The target is a UPF0147 family protein from Methanobrevibacter sp.

Target sequence: MSSQIDEVCEILDYIADNNTVPRNIREAAGDSSNLLKDEEQDQSIKISTVLGKLDEISNDPNIPVHARTLIWEVLSKLESI

Starting nanobody, numbered sequentially along the chain: QVQLVESGGGSVQAGGSLRLSCAASGVTYRILPMGWFRQAPGKQREFVAAIASTGGRGYYADSVKGRFTITRDNAKNTMYLQMDSLKPEDTAVYYCNAVILEPGRRIEEYWGQGTQVTVSS

Predicted structure:
Amino acid sequence: MSSQIDEVCEILDYIADNNTVPRNIREAAGDSSNLLKDEEQDQSIKISTVLGKLDEISNDPNIPVHARTLIWEVLSKLESI
Amino acid sequence: QVQLVESGGGSVQAGGSLRLSCAASGVTYRILPMGWFRQAPGKQREFVAAIASTGGRGYYADSVKGRFTITRDNAKNTMYLQMDSLKPEDTAVYYCNAVILEPGRRIEEYWGQGTQVTVSS
Repeated sequence: MSSQIDEVCEILDYIADNNTVPRNIREAAGDSSNLLKDEEQDQSIKISTVLGKLDEISNDPNIPVHARTLIWEVLSKLESI
Repeated sequence: QVQLVESGGGSVQAGGSLRLSCAASGVTYRILPMGWFRQAPGKQREFVAAIASTGGRGYYADSVKGRFTITRDNAKNTMYLQMDSLKPEDTAVYYCNAVILEPGRRIEEYWGQGTQVTVSS
């Protein structure tokens, strides 16, 4: 797993453990981190799946701004891979 | 110890411009997103702009789109906010914010002390 993927997973795990973030957002972040760590699936498929999920989440009006900026960071890093 | 220091605040007449800077020091690993927030007297702190560590597109609150531009220089660990067409309602203390990846897989959020922007009509 590249250092970019490692950093993305660190950010997603941080969101997933942050109790100030709504549960549905925490679960999506955790699921995305787990998917990216799954060595049984093709990496380009994992990345496109996570990009689609997180892009949908980034438009959710219930996300507090501090979580939204981290999701933007993840999207930017994944798109640059 | 990580510190974020804002500069460039001041007083300006409506229609004027200011450029804010936020310099980060004490960073041992990597700065992730950086952003600007502001708080006017008697109001809650509100989001102004953010920029990802990749340094590409900025993200903006609707109230400042088209007037403010966020950029960052990763070589200097410094972020900038160019504020044009300033209005009295932009009057606030502006705070720098950064999320930093620390050694040991730890992510921490840091805030600056704030810089005052005053826009007179």

All the structures and effects described here are computer predictions, assessed at the binding interface rather than measured.

The first mutant carries Pro33Leu, in the nanobody's CDR1, and by the model's reckoning it is a weaker binder than the starting design. Proline rests against the target's Leu70 and Glu73. Leucine reaches Thr69 and Trp72 instead and makes a backbone hydrogen bond to Glu73, but both it and the binder's Val99 lose touch with Leu70. Proline's compact ring may simply fit this spot better, so it stays.

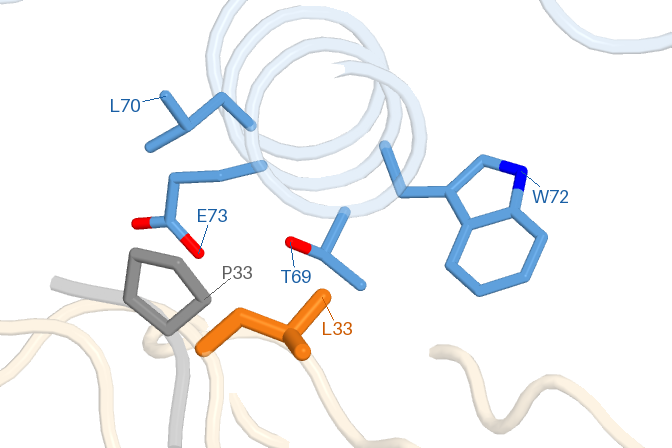
Pro33Leu beside Thr69, Leu70, Trp72 and Glu73, with the old side chain in gray, the new one in orange and the target's residues in blue. Only one of the repeated predictions is pictured each time, with dashes for its possible hydrogen bonds; only those that persist from model to model count as bonds in the text.

Incorporating Ser53Arg, in CDR2, is predicted to reduce affinity sharply. Serine hydrogen-bonds to the target's Glu73 through both its backbone and its side chain. Arginine might seem a natural partner for a glutamate, but the model cannot place this mutant on the target with confidence, so there are no reliable new contacts to explain the drop.

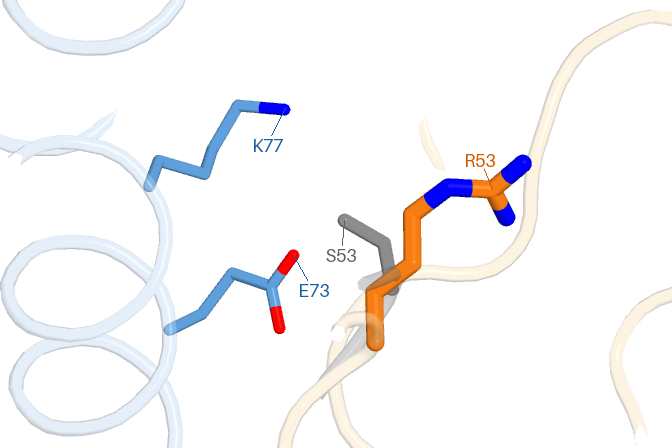
Ser53Arg with the target's Glu73 and Lys77.

With Pro33Gly, affinity is estimated to be lower than that of the starting design. Glycine has no side chain to lay against the target's Leu70 and Glu73, and it frees a backbone that proline holds rigid. Either change could matter, but the predicted complex is too uncertain to say.

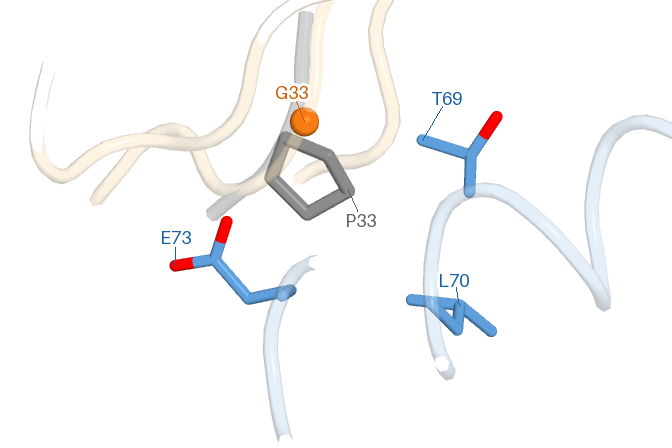
Pro33Gly with the target's Thr69, Leu70 and Glu73.

If the binder takes on Tyr59His, in CDR2, its engagement with the target will likely be enhanced. Tyrosine lies against the target's Trp72, and histidine does the same. The smaller aromatic ring may sit more comfortably beside the tryptophan, though the contacts themselves reveal no cause for the gain. This mutant becomes the working design, on which the next substitution is made.

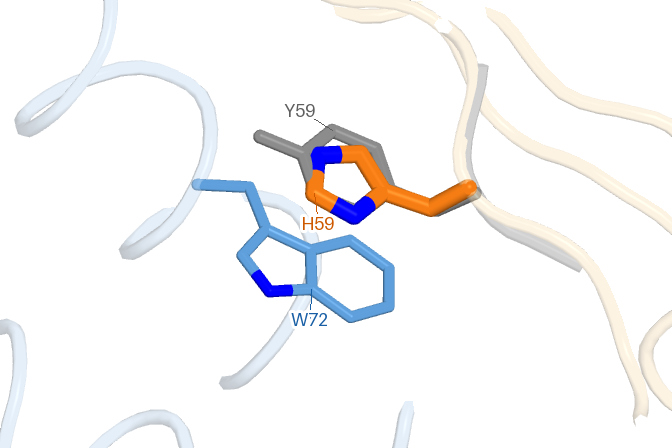
Tyr59His with the target's Trp72.

Leu32Glu, in CDR1, gives what the model reckons is a much weaker binder than the working design. Leucine spans the target's Ile11 and the side chain of Glu73. Glutamate finds a salt bridge with the target's Lys77, but it gives up Ile11 and brings a negative charge close to Glu73. The new ion pair appears to be poor compensation for putting a charge where a hydrophobic side chain fits.

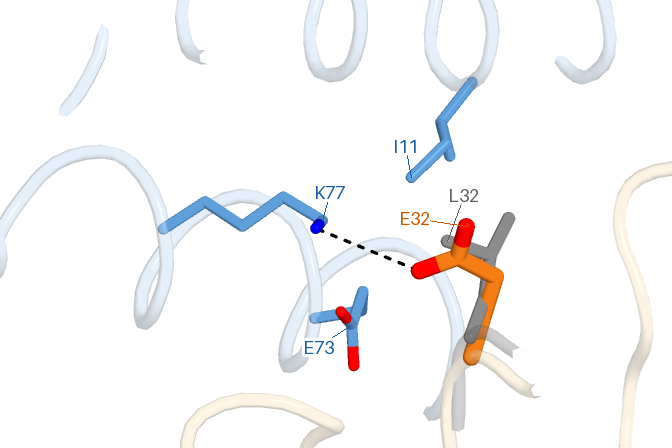
Leu32Glu with the target's Ile11, Glu73 and Lys77.

Introducing Ile107Pro, in CDR3, is expected to lower affinity. Isoleucine covers the target's Ile11 and Tyr14, while proline reaches only Tyr14. The binder's Arg105 also loses its salt bridge to Glu10, although its Tyr29 picks up a hydrogen bond to Glu7. The shorter side chain probably leaves a hydrophobic patch partly uncovered, and the working design keeps isoleucine.

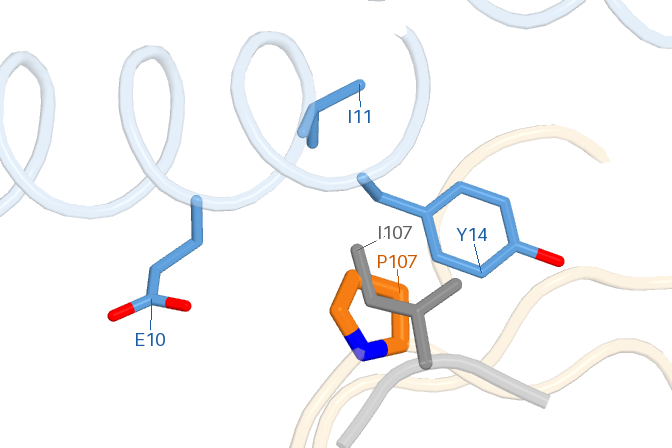
Ile107Pro with the target's Glu10, Ile11 and Tyr14.

The affinity of the Val99His mutant, also altered in CDR3, is estimated to be higher than that of the working design. Valine touches only the target's Leu70. Histidine keeps that contact and extends to Tyr14, so a single residue now links two helical stretches of the target. The longer reach of its flat ring is a plausible source of the gain, and His99 joins His59 in the working design.

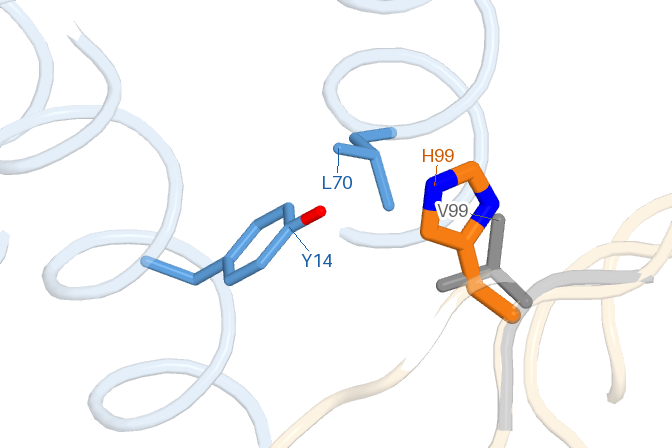
Val99His with the target's Tyr14 and Leu70.

Should the binder take on Pro33Phe, its engagement will likely be severely impaired. Like leucine, phenylalanine trades proline's contacts with the target's Leu70 and Glu73 for Thr69 and Trp72. The binder's Ala50 comes away from Trp72 and its His99 from Tyr14, while Ser53 gains a hydrogen bond to Lys77. The large ring seems to disturb its neighbors, which would outweigh any surface it adds.

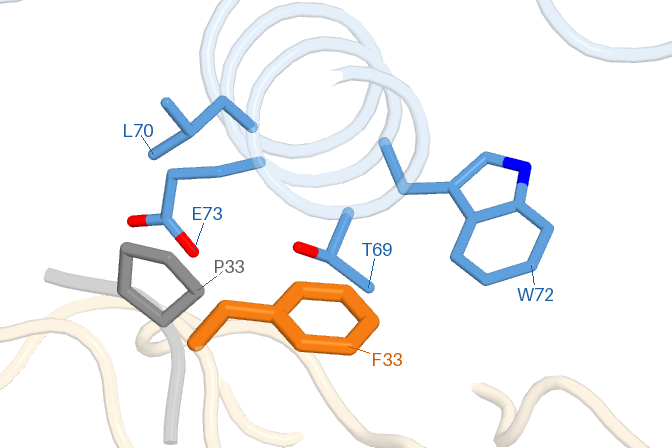
Pro33Phe with the target's Thr69, Leu70, Trp72 and Glu73.

Ser53Arg returns, now alongside both histidines, and the model rates it a weaker binder than the working design. This time the contacts can be read. Arginine keeps the backbone hydrogen bond to the target's Glu73 but loses the one from serine's hydroxyl, and no salt bridge replaces it. Next door, the binder's Thr54 stops resting on Ser76. Opposite charges help only if the geometry lets them meet, and arginine may be too long here.

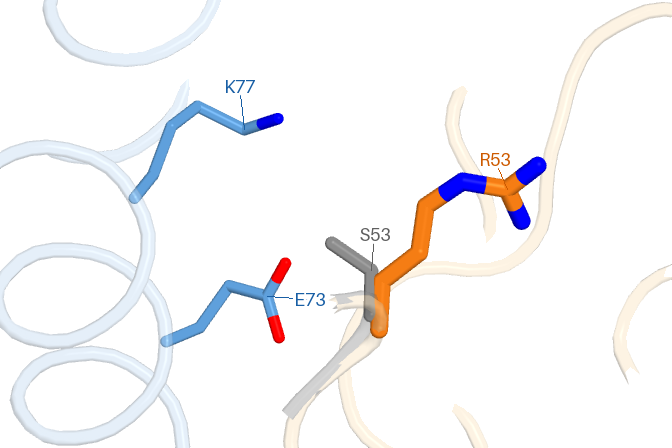
Ser53Arg with the target's Glu73 and Lys77.

Incorporating Leu32His is predicted to cut affinity substantially. Histidine keeps both of leucine's contacts, with the target's Ile11 and Glu73, and even adds a hydrogen bond to Glu73. Elsewhere, the binder's Leu101 leaves Glu7 and its Arg30 comes near the similarly charged Lys77. These changes hardly explain so large a loss, but a polar ring may be a poor substitute for leucine's nonpolar shape even when it touches the same residues.

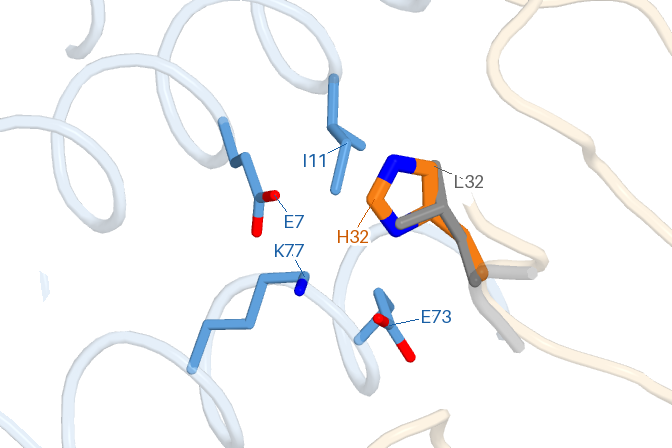
Leu32His with the target's Glu7, Ile11, Glu73 and Lys77.

For Ser53Phe, estimated affinity is far below that of the working design. The backbone still bonds to the target's Glu73, but phenylalanine has no hydroxyl to supply the second hydrogen bond, and its ring finds no packing partner. The binder's Arg30 also packs less closely with Glu7. Since both a charged and a hydrophobic replacement fare badly, serine's small size and hydroxyl look like the features that count.

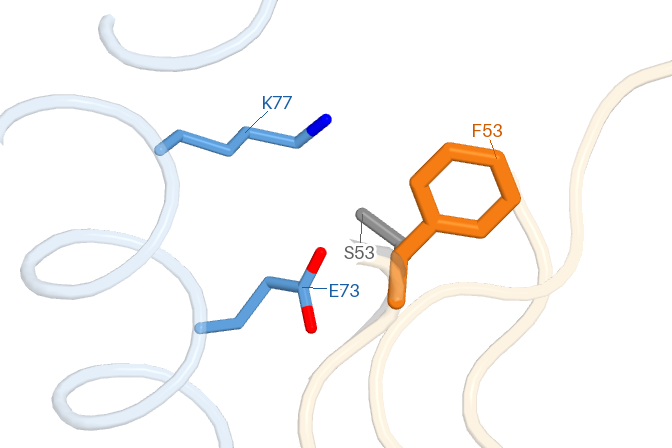
Ser53Phe with the target's Glu73 and Lys77.

If the binder adopts Ala50Tyr, in CDR2, its hold on the target will likely be greatly weakened. Alanine sits against the target's Thr69 and Trp72. Tyrosine retains both and adds hydrogen bonds to the backbones of Thr69 and Glu73 and to the Glu73 side chain. The contacts alone would suggest a gain, so they do not account for the result. One possibility is that a space suited to a methyl group accepts an aromatic ring only with strain.

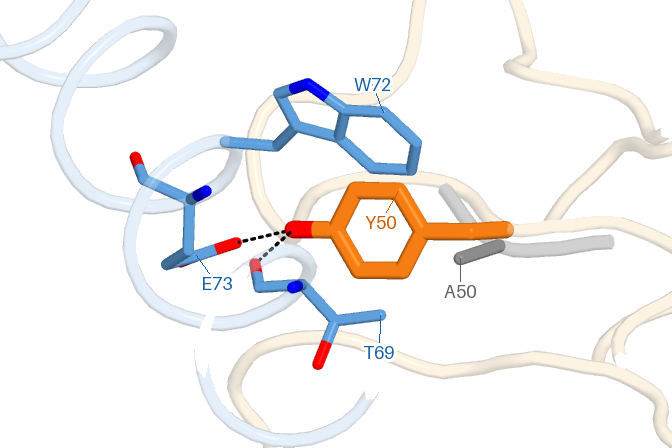
Ala50Tyr with the target's Thr69, Trp72 and Glu73.

By the model's reckoning, the Tyr29Arg mutant, changed in CDR1, is a stronger binder than the working design. Tyrosine only grazes the target's Glu7, whereas arginine forms a salt bridge with Glu10. The binder's Arg105 gains another with Asp6, and the design tolerates Arg30 lying near the target's Lys77. A long, positive side chain suits this acidic stretch, and it probably helps that the residue it replaces makes so little contact. Arg29 is carried forward.

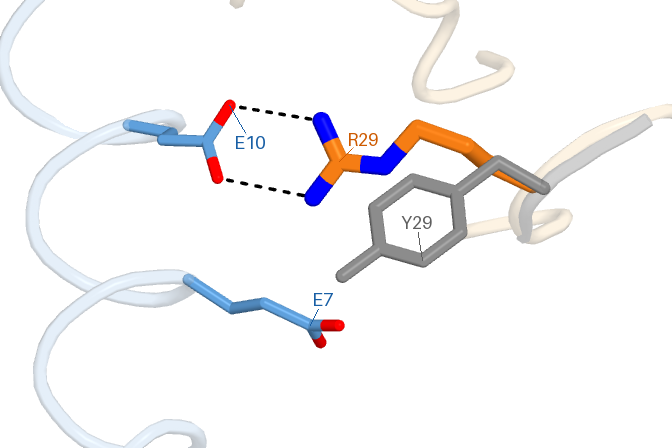
Tyr29Arg with the target's Glu7 and Glu10.

Adding Leu101Arg, in CDR3, is expected to reduce affinity. Leucine lies against the target's Glu7 and Glu10. Arginine forms salt bridges with both and with Asp6, but it no longer packs against Glu10, and the binder's Arg29 loses its own bridge to that residue. With Arg29, Arg30 and Arg105 already serving this patch, another arginine may just compete for the same partners. Leucine is retained.

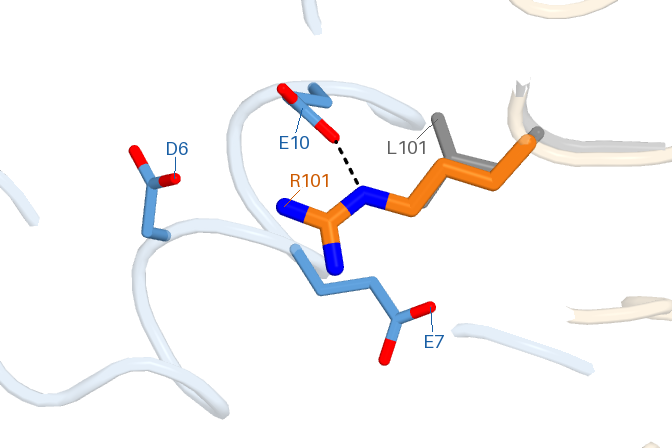
Leu101Arg with the target's Asp6, Glu7 and Glu10.

The Ser53Lys mutant's affinity is estimated to be much lower than that of the working design. Like arginine and phenylalanine, lysine keeps only the backbone hydrogen bond to the target's Glu73. The binder also loses the contacts of Thr54 with Ser76, Arg29 with Glu10 and His99 with Tyr14, while its Arg105 reaches Asp17 and its Ile107 reaches Leu70. Such scattered changes suggest that a long side chain here shifts how the whole nanobody sits.

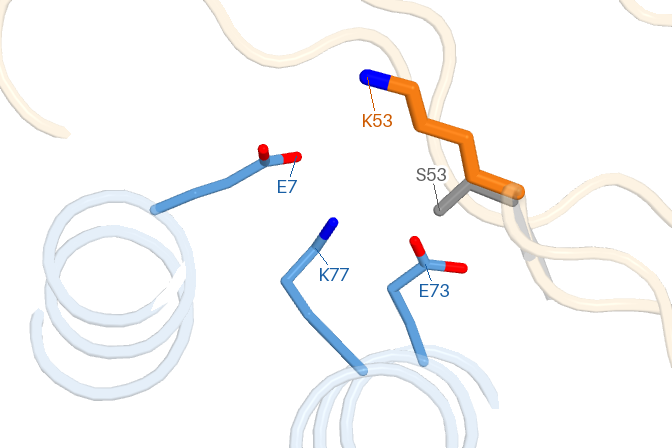
Ser53Lys with the target's Glu7, Glu73 and Lys77.

With Ile107Thr in place, engagement will likely be strongly impaired. Threonine is branched like isoleucine but shorter and polar, and like proline it touches the target's Tyr14 while missing Ile11. The binder's Arg105 swaps its salt bridge with Asp6 for one with Asp17, its Arg29 lets go of Glu10, and its His99 leaves Tyr14. Both replacements at position 107 point to a need for enough hydrophobic bulk to reach Ile11.

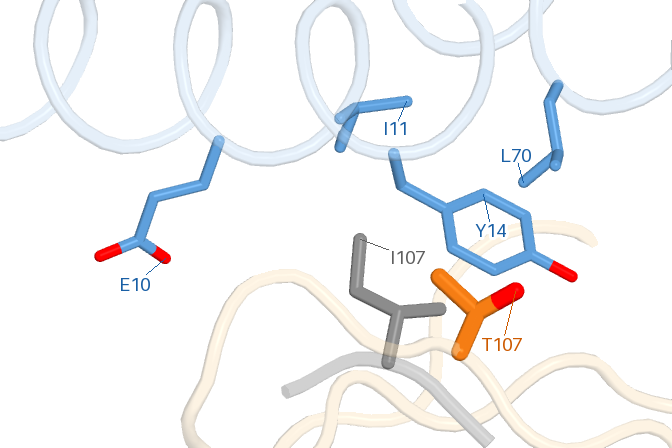
Ile107Thr with the target's Glu10, Ile11, Tyr14 and Leu70.

The model judges the Pro33Ala mutant a weaker binder than the working design. Proline by now touches the target's Thr69 as well as Leu70 and Glu73. Alanine packs only against Thr69, with a backbone hydrogen bond to Glu73, and the binder's His99 moves from Tyr14 to the target's His66. Smaller and larger replacements both fall short, and none is seen to keep the Leu70 contact, which suggests that proline's particular shape matters.

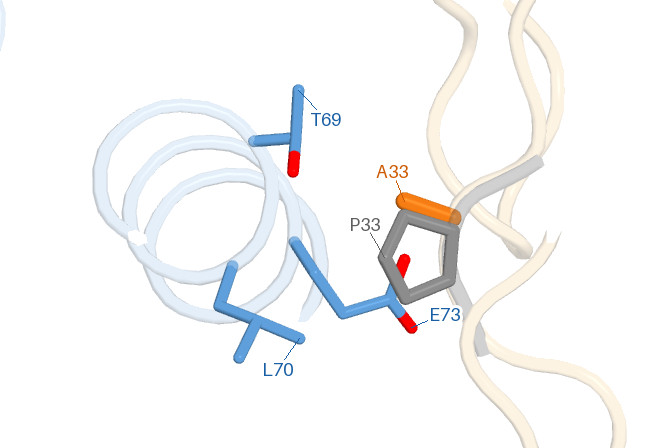
Pro33Ala with the target's Thr69, Leu70 and Glu73.

Incorporating Arg105Leu, in CDR3, is predicted to reduce affinity steeply. Arginine lies along the target's Glu10 and forms salt bridges with both it and Asp6. Leucine preserves the packing but can make neither bridge, and the binder's His99 and Leu101 lose contact with Tyr14 and Glu10, respectively. The charge at position 105 appears to be essential to its role, perhaps also steadying the rest of the loop.

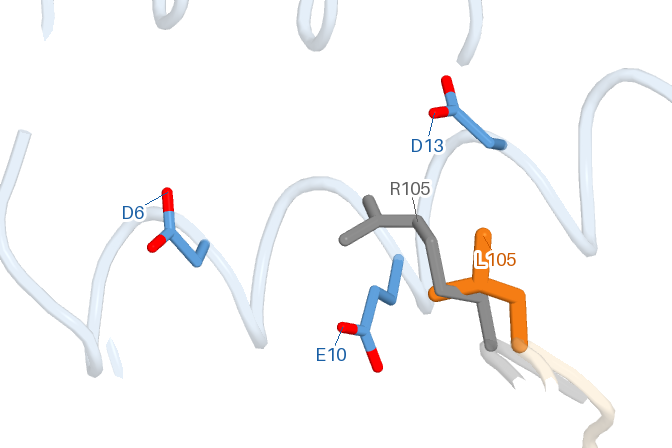
Arg105Leu with the target's Asp6, Glu10 and Asp13.

Leu32Val yields an estimated affinity far below that of the working design. Valine is hydrophobic but one carbon shorter than leucine, and it touches the target's Glu73 without reaching Ile11. The binder's Arg29 and Arg105 lose their bridges to Glu10 and Asp6, respectively, and its His99 parts from Tyr14. Taken with the glutamate and histidine mutants, this suggests that position 32 needs both leucine's length and its nonpolar character.

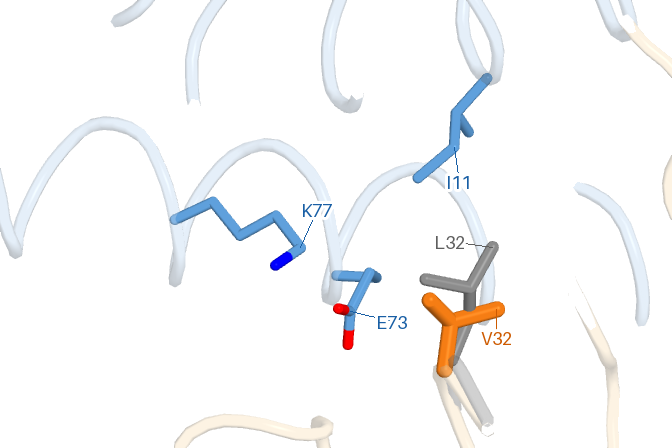
Leu32Val with the target's Ile11, Glu73 and Lys77.

The best design overall combines Tyr29Arg, Tyr59His and Val99His. It is predicted to bind far better than the starting nanobody, and its interface is modelled with confidence.

Final sequence: QVQLVESGGGSVQAGGSLRLSCAASGVTRRILPMGWFRQAPGKQREFVAAIASTGGRGHYADSVKGRFTITRDNAKNTMYLQMDSLKPEDTAVYYCNAHILEPGRRIEEYWGQGTQVTVSS

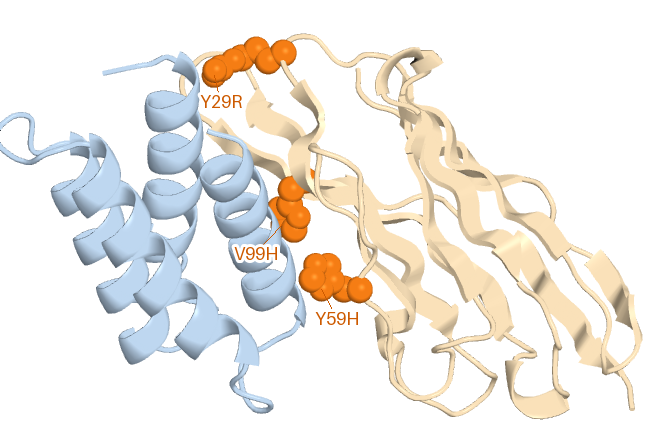
The final complex, with the target in pale blue, the binder in pale orange and the side chains that differ from the start as orange spheres.

On this helical face of the target, the predictions favor a closely fitted, largely nonpolar center. The binder's Leu32 and Ile107 cover the target's Ile11, and Pro33 sits against Thr69, Leu70 and Glu73. Histidine is preferred to valine at position 99, where it reaches both Tyr14 and Leu70, and to tyrosine at position 59, beside Trp72. The binder's framework residues Phe37 and Phe47 also contact the target's Val65, though neither is tested by substitution.

Around that center, the predictions favor specific polar partners. Arginines at binder positions 29, 30 and 105 meet the target's acidic Asp6, Glu7 and Glu10, with leucine preferred to a further arginine at 101. In CDR2, small residues do best: alanine at 50 against the target's Trp72, and serine at 53, bonded twice to Glu73.

The changes to avoid, by these predictions, are bulk at positions 50 and 53, shorter or more polar side chains at 32 and 107, and the loss of Pro33 or of the charge at 105. Extra hydrogen bonds and salt bridges are no guarantee of higher predicted affinity. The favored substitutions keep the existing fit, or recruit a residue that was barely involved.